# Fitting a nanobody to a WYL domain

Exposed hydrophobic side chains on a protein's strands pose a chemical problem: a binder must shield them from water while satisfying the polar groups around them. Here that surface belongs to a WYL domain-containing protein from Bacillaceae.

Target sequence: MGYLFRESMDHQKPIQVIYLSKKGEISQRNIIIMKKTATSIIARCLLRGKMRTFRVDQILAASFTSSDYSS

Starting nanobody: DVQLVESGGGSVQAGGSLRLSCAASGKTSSIILMGWFRQAPGKEREGVAAGRARGTYTYYADSVKGRFTVSLDNAENTVYLQMNSLKPEDTALYYCAALAIIGETYYGMNYYWYWGQGTQVTVSS

All structures and binding changes come from a computational model, not from measurement. Numbering is sequential along each chain, rather than following an antibody scheme.

The binder's CDR1 loop meets target Ile18, Leu20, Leu60 and Ala61. CDR2 reaches Lys23, Gly24 and the stretch around Asp57, while CDR3 spans Gln16, Ile18, Ile26 and Ala61 through Ser66. Each trial alters the running best, initially the starting nanobody. Substituted residues are always the binder's, and their contacts the target's.

## Trial 1: Leu33→Ile + Tyr111→Asp

Leu33 in CDR1 rests against Leu20 and Leu60; Tyr111 in CDR3 covers Ile18 and Ile26. Should we expect a downgrade from the running best?

Result: Yes, a large predicted downgrade. No reliable pose emerges. Burying aspartate's charge against isoleucines is a plausible cost, though Ile33 may contribute.

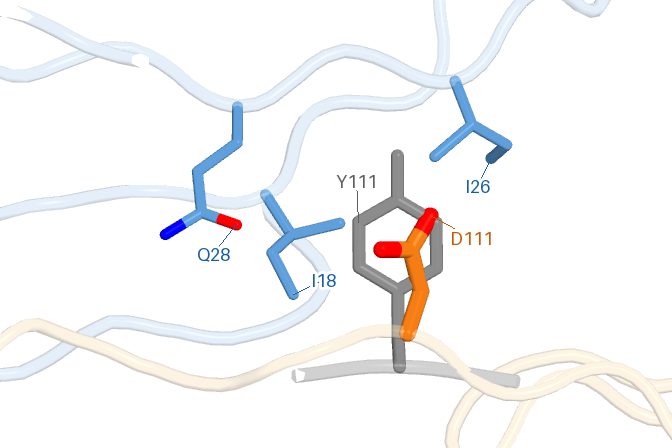
Tyr111→Asp, overlaid on the earlier pose near Ile18 and Ile26, with the old side chain gray, the new one orange and target residues blue. Throughout, dashed lines are the polar contacts of just the one model drawn; some don't hold up in repeat predictions, and the text doesn't count them.

## Trial 2: Tyr59→Thr + Tyr106→Thr

Tyr59 in CDR2 lies against Lys23 and Gly24. Tyr106 in CDR3 touches Ser66 and makes a backbone hydrogen bond to Thr65. If our budget covers only improved binders, does this one qualify?

Result: It doesn't; predicted binding falls sharply. The model cannot place the binder confidently. Threonine may be too small to replace Tyr59's ring.

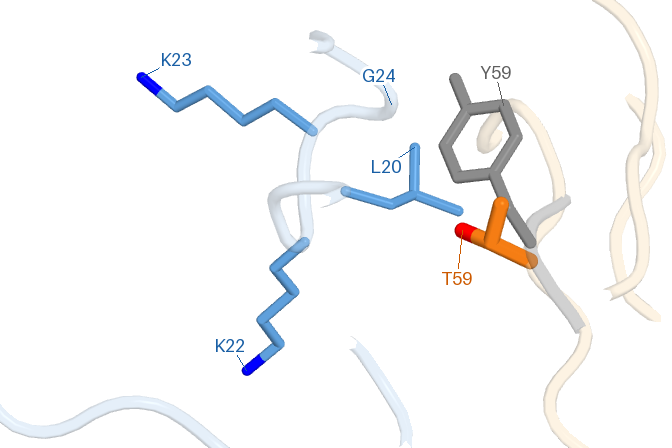
Tyr59→Thr, overlaid on the earlier pose near Lys23 and Gly24.

## Trial 3: Tyr59→His + Met109→Thr

Tyr59 contacts Lys23 and Gly24. Met109 in CDR3 nestles among Gln16, Val17, Ile18, Ala61 and Ala62, with a backbone hydrogen bond to Gln16. Does this pair give better affinity?

Result: No, much poorer predicted affinity. The pose is uncertain. Short, branched threonine probably cannot fill methionine's niche, and histidine offers a smaller, more polar ring.

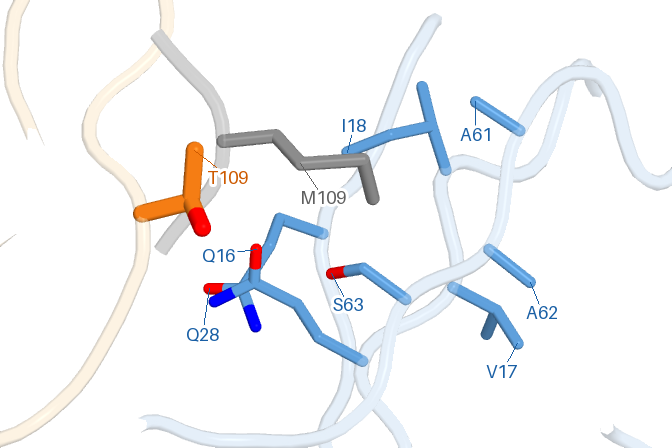
Met109→Thr beside Gln16, Ile18, Ala61 and Ala62.

## Trial 4: Leu33→Met + Tyr59→Asp

Leu33 covers Leu20 and Leu60, while Tyr59 meets Lys23 and Gly24. Do these substitutions tighten or loosen the modelled complex?

Result: They loosen it greatly. No dependable pose remains. Methionine preserves hydrophobicity, so losing the tyrosine ring is the likelier, though unproven, cause.

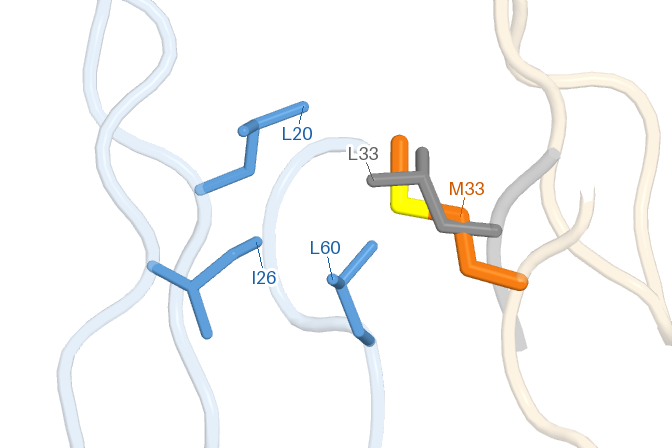
Leu33→Met beside Leu20 and Leu60.

## Trial 5: Tyr106→Arg + Tyr111→Ile

Tyr106 sits at Thr65 and Ser66, and Tyr111 spans Ile18 and Ile26. Does replacing both rings make the binder less effective?

Result: No, it is predicted to be more effective, and becomes the running best. Arg106 retains the earlier contacts and adds a backbone-to-backbone hydrogen bond with Ser66. Ile111 touches only Ile18, a natural hydrophobic partner. Either substitution could supply the gain.

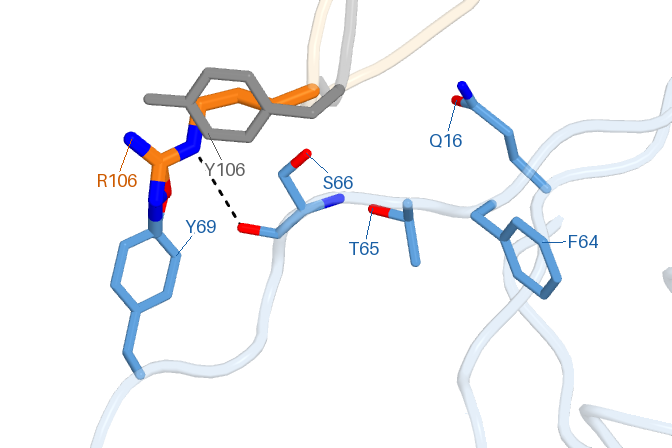
Tyr106→Arg beside Thr65 and Ser66.

## Trial 6: Leu33→Ile + Tyr107→Ser

Leu33 bridges Leu20 and Leu60; Tyr107 in CDR3 leans on Tyr69. Is this variant an improvement?

Result: No, a large predicted regression. Ile33 keeps Leu60 but loses Leu20, and Ser107 only grazes Gln16. Binder Tyr59 also loses Lys22, a contact present in the running best, and Ile111 loses Ile18. Branching nearer the backbone may fit position 33 poorly.

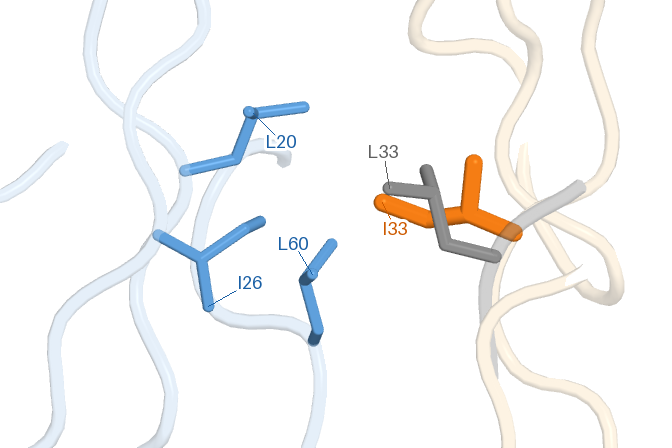
Leu33→Ile beside Leu20 and Leu60.

## Trial 7: Ile101→Asp + Met109→Tyr

Ile101 in CDR3 brushes Ile18 and Ala61, beside the niche that Met109 fills. Should this variant count as a downgrade?

Result: Yes, a severe predicted downgrade. The model finds no convincing pose. Aspartate brings charge near a nonpolar surface, and rigid tyrosine may not fit where flexible methionine does.

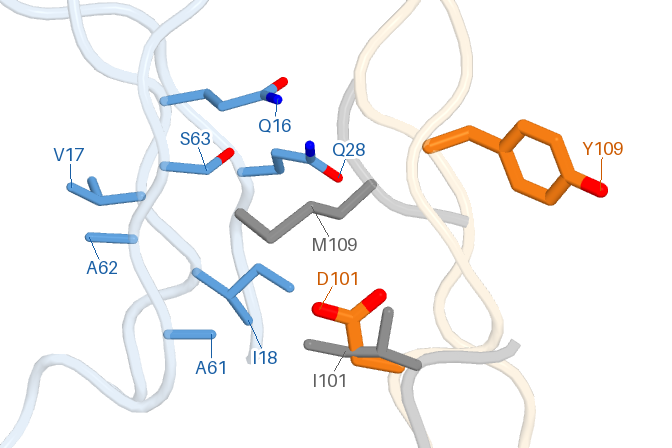
Ile101→Asp + Met109→Tyr, overlaid on the earlier pose near Gln16, Ile18 and Ala61.

## Trial 8: Leu99→Glu + Ile101→Leu

Leu99 in CDR3 presses on Ile26, while Ile101 skims Ile18 and Ala61. Does this pair earn a place in our budget?

Result: It doesn't; predicted binding drops steeply. The binder's placement is uncertain. Glutamate would shed water without finding a polar partner in Ile26, which may explain the loss.

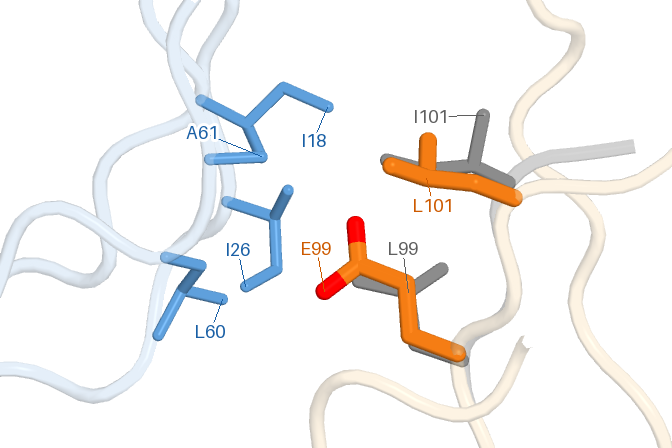
Leu99→Glu + Ile101→Leu, overlaid on the earlier pose near Ile18, Ile26 and Ala61.

## Trial 9: Arg52→Ile + Tyr59→Glu

Arg52 in CDR2 hydrogen-bonds to the backbone of Asp57 and Ile59 and lies against Asp57 and Leu60. Tyr59 covers Lys22 through Gly24. Does affinity improve?

Result: No, predicted affinity is far poorer. No trustworthy pose appears. Isoleucine's side chain cannot donate arginine's hydrogen bonds, and the ring at 59 is gone too.

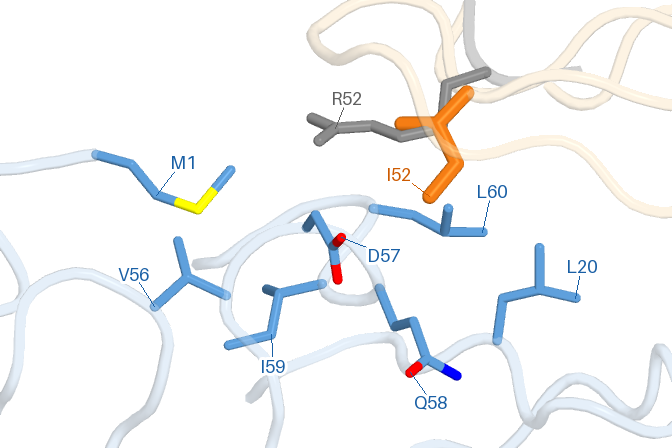
Arg52→Ile beside Asp57, Ile59 and Leu60.

## Trial 10: Leu33→Pro + Tyr59→Glu

Leu33 sits on Leu20 and Leu60, and Tyr59 on Lys22 through Gly24. Does the modelled complex tighten or loosen?

Result: It loosens markedly. The pose is unresolved. Proline may distort CDR1, and any attraction between glutamate and the lysines appears insufficient to compensate.

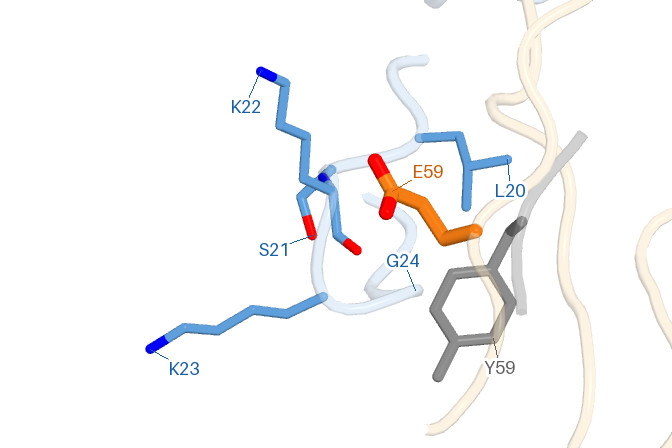
Tyr59→Glu, overlaid on the earlier pose near Lys22, Lys23 and Gly24.

## Trial 11: Leu33→Ser + Thr105→Asp

Leu33 shields Leu20 and Leu60; Thr105 in CDR3 makes a backbone hydrogen bond to Gln16. Is the binder less effective with this pair?

Result: Yes, far less effective in the model. No pose is credible. Small, polar serine probably leaves the leucines poorly covered; aspartate's share is unknown.

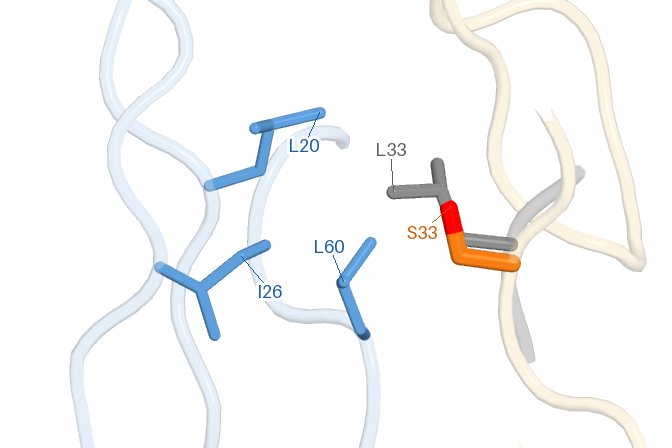
Leu33→Ser, overlaid on the earlier pose near Leu20 and Leu60.

## Trial 12: Thr105→Gly + Arg106→Ser

Thr105 has a backbone hydrogen bond to Gln16. Arg106 has them to Thr65 and Ser66, and also rests on Ser66. Is this an improvement?

Result: No; predicted binding is neither better nor worse, so the running best stays. Gly105 has no steady contact, while Ser106 keeps backbone hydrogen bonds to Thr65 and Ser66. This suggests that position 106 works mainly through its backbone.

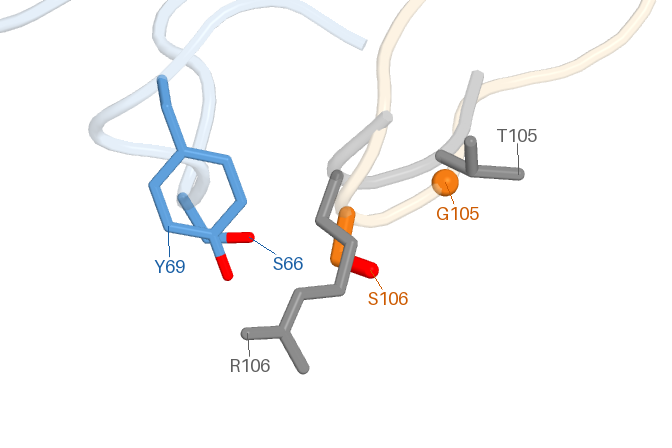
Thr105→Gly + Arg106→Ser beside Ser66 and Tyr69.

## Trial 13: Ile101→Phe + Glu104→Met

Ile101 lightly touches Ile18 and Ala61; Glu104 in CDR3 hydrogen-bonds to Ser63. Would you call this variant a downgrade?

Result: Yes, a major predicted downgrade. Phe101 finds no stable contact, and Met104 lies against Ser63. Binder Arg52 stops packing against Asp57, and Arg106 loses its Thr65 hydrogen bond and backbone pairing with Ser66. These scattered losses suggest that the loops shift.

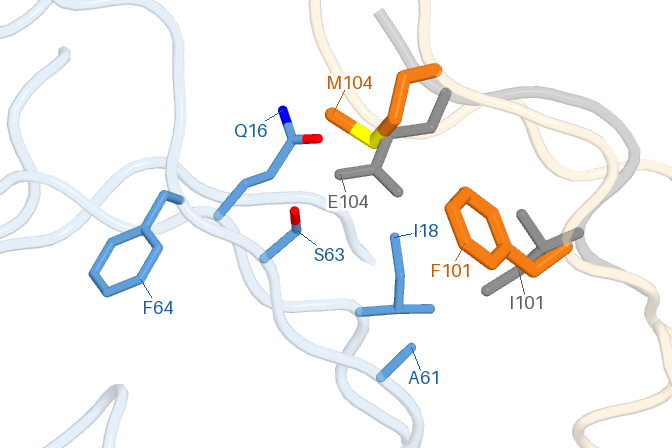
Ile101→Phe + Glu104→Met beside Ile18, Ala61 and Ser63.

## Trial 14: Glu104→Tyr + Tyr107→Gly

Glu104 hydrogen-bonds to Ser63, and Tyr107 rests on Tyr69. With a budget only for improvements, does this variant qualify?

Result: It qualifies; predicted binding goes up, making this the running best. Tyr104 packs against Ser63, and Gly107 gains a backbone hydrogen bond to Gln16. The ring may supply broad contact while glycine lets the loop settle, but their contributions cannot be separated.

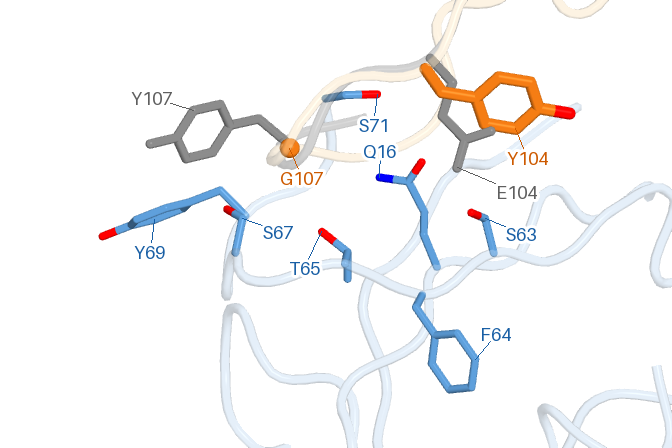
Glu104→Tyr + Tyr107→Gly beside Gln16, Ser63 and Tyr69.

## Trial 15: Leu99→Phe + Ile101→Val

Leu99 contacts Ile26, while Ile101 now just grazes Ala61. Does this pair give better affinity?

Result: No, much poorer predicted affinity. Phe99 reaches Ile18 and Ile26, Val101 brushes Ile18 and Ala61, and binder Trp113 meets Ile26. However, Arg106 loses its backbone pairing with Ser66. The added packing may come at the expense of CDR3's alignment.

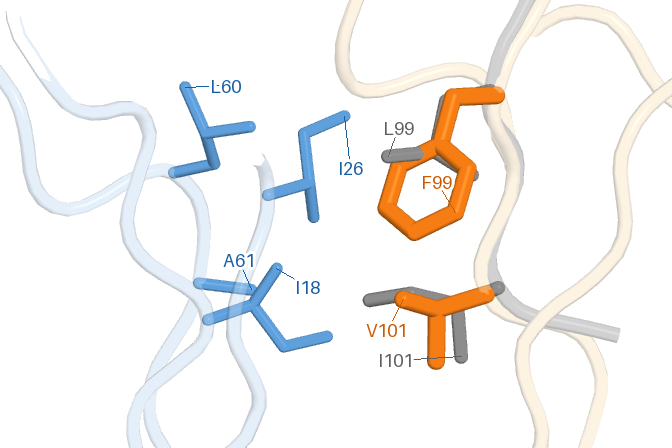
Leu99→Phe + Ile101→Val beside Ile18, Ile26 and Ala61.

## Trial 16: Leu33→Phe + Leu99→Ala

Leu33 meets Leu20 and Leu60, and Leu99 meets Ile26. Does redistributing their bulk tighten or loosen the modelled complex?

Result: It loosens the complex substantially. Phe33 keeps both leucines and adds Ile26, which Ala99 scarcely reaches. Binder Trp113 again contacts Ile26, and Arg106 again loses its backbone pairing with Ser66. Shape seems to matter beyond hydrophobicity alone.

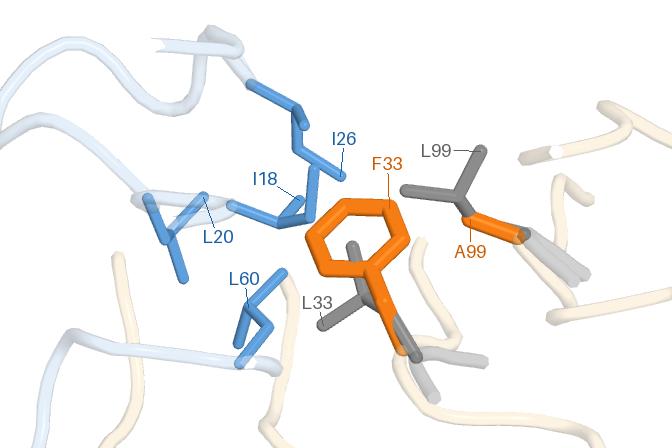
Leu33→Phe + Leu99→Ala beside Leu20, Ile26 and Leu60.

## Trial 17: Leu99→Gln + Tyr104→Asn

Leu99 covers Ile26, and Tyr104 covers Ser63. Do two amides make the binder less effective?

Result: Yes, much less effective in the model. Its pose cannot be established. Glutamine is probably too polar for Ile26, and asparagine lacks tyrosine's broad face.

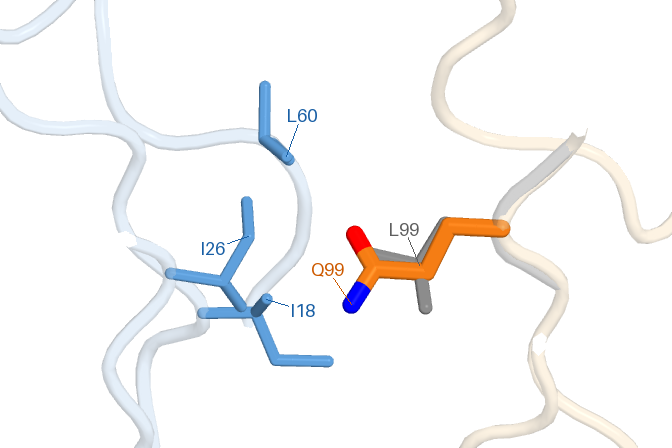
Leu99→Gln, overlaid on the earlier pose near Ile18 and Ile26.

## Trial 18: Ile32→Thr + Tyr104→Pro

Ile32 in CDR1 fits against Ile18, Leu60 and Ala61; Tyr104 lies on Ser63. Does this variant improve binding?

Result: No, it is a large predicted regression. Thr32 only skims Leu60, while Pro104 still contacts Ser63. Binder Ile101 takes up Ile32's former partners, but Leu33 loses Leu60, Tyr57 loses Asp57, and Arg106 loses its backbone pairing with Ser66. Reduced hydrophobic cover and a stiffened loop could both contribute.

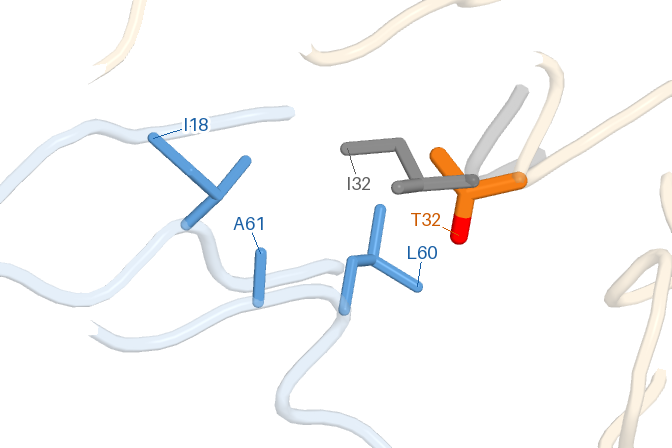
Ile32→Thr beside Ile18, Leu60 and Ala61.

## The overall best

The design from trial 14 carries Glu104→Tyr + Tyr106→Arg + Tyr107→Gly + Tyr111→Ile. Its modelled interface is confident, and it is predicted to bind far better than the starting nanobody.

Final sequence: DVQLVESGGGSVQAGGSLRLSCAASGKTSSIILMGWFRQAPGKEREGVAAGRARGTYTYYADSVKGRFTVSLDNAENTVYLQMNSLKPEDTALYYCAALAIIGYTRGGMNIYWYWGQGTQVTVSS

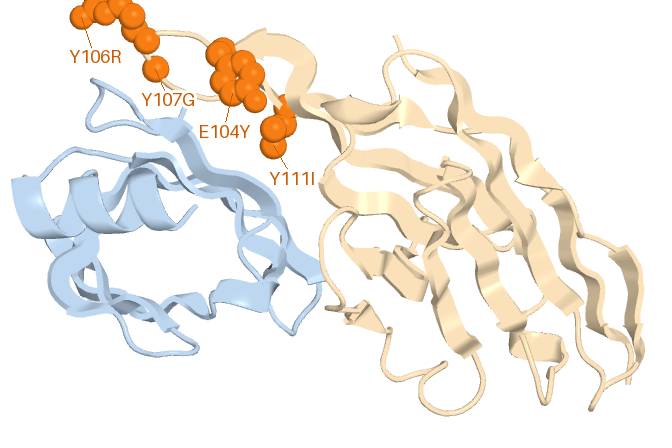
The final complex, with the target pale blue, the binder pale orange and side chains that differ from the start as orange spheres.

## What this target wants

Every trial changes a pair, so preferences at single positions remain inferences.

The predictions favor closely fitted aliphatic side chains over target Ile18, Leu20, Ile26, Leu60 and Ala61, supplied by binder Ile32, Leu33, Leu99, Met109 and Ile111. In CDR2, they favor keeping Arg52 to hydrogen-bond with the backbone of Asp57 and Ile59, and Tyr59 against Lys22 through Gly24. Binder Tyr57, never varied, covers Leu20, Asp57 and Gln58.

CDR3 offers more freedom. The model favors Tyr104 against target Ser63 together with Gly107 near Gln16, and either arginine or, alongside Gly105, serine at 106, with backbone hydrogen bonds to Thr65 and Ser66.

The predictions argue against putting charged or polar groups on the hydrophobic patch, reshaping binder Leu33, Leu99, Ile101 or Met109, and gaining contacts at the cost of the backbone pairing with target Ser66.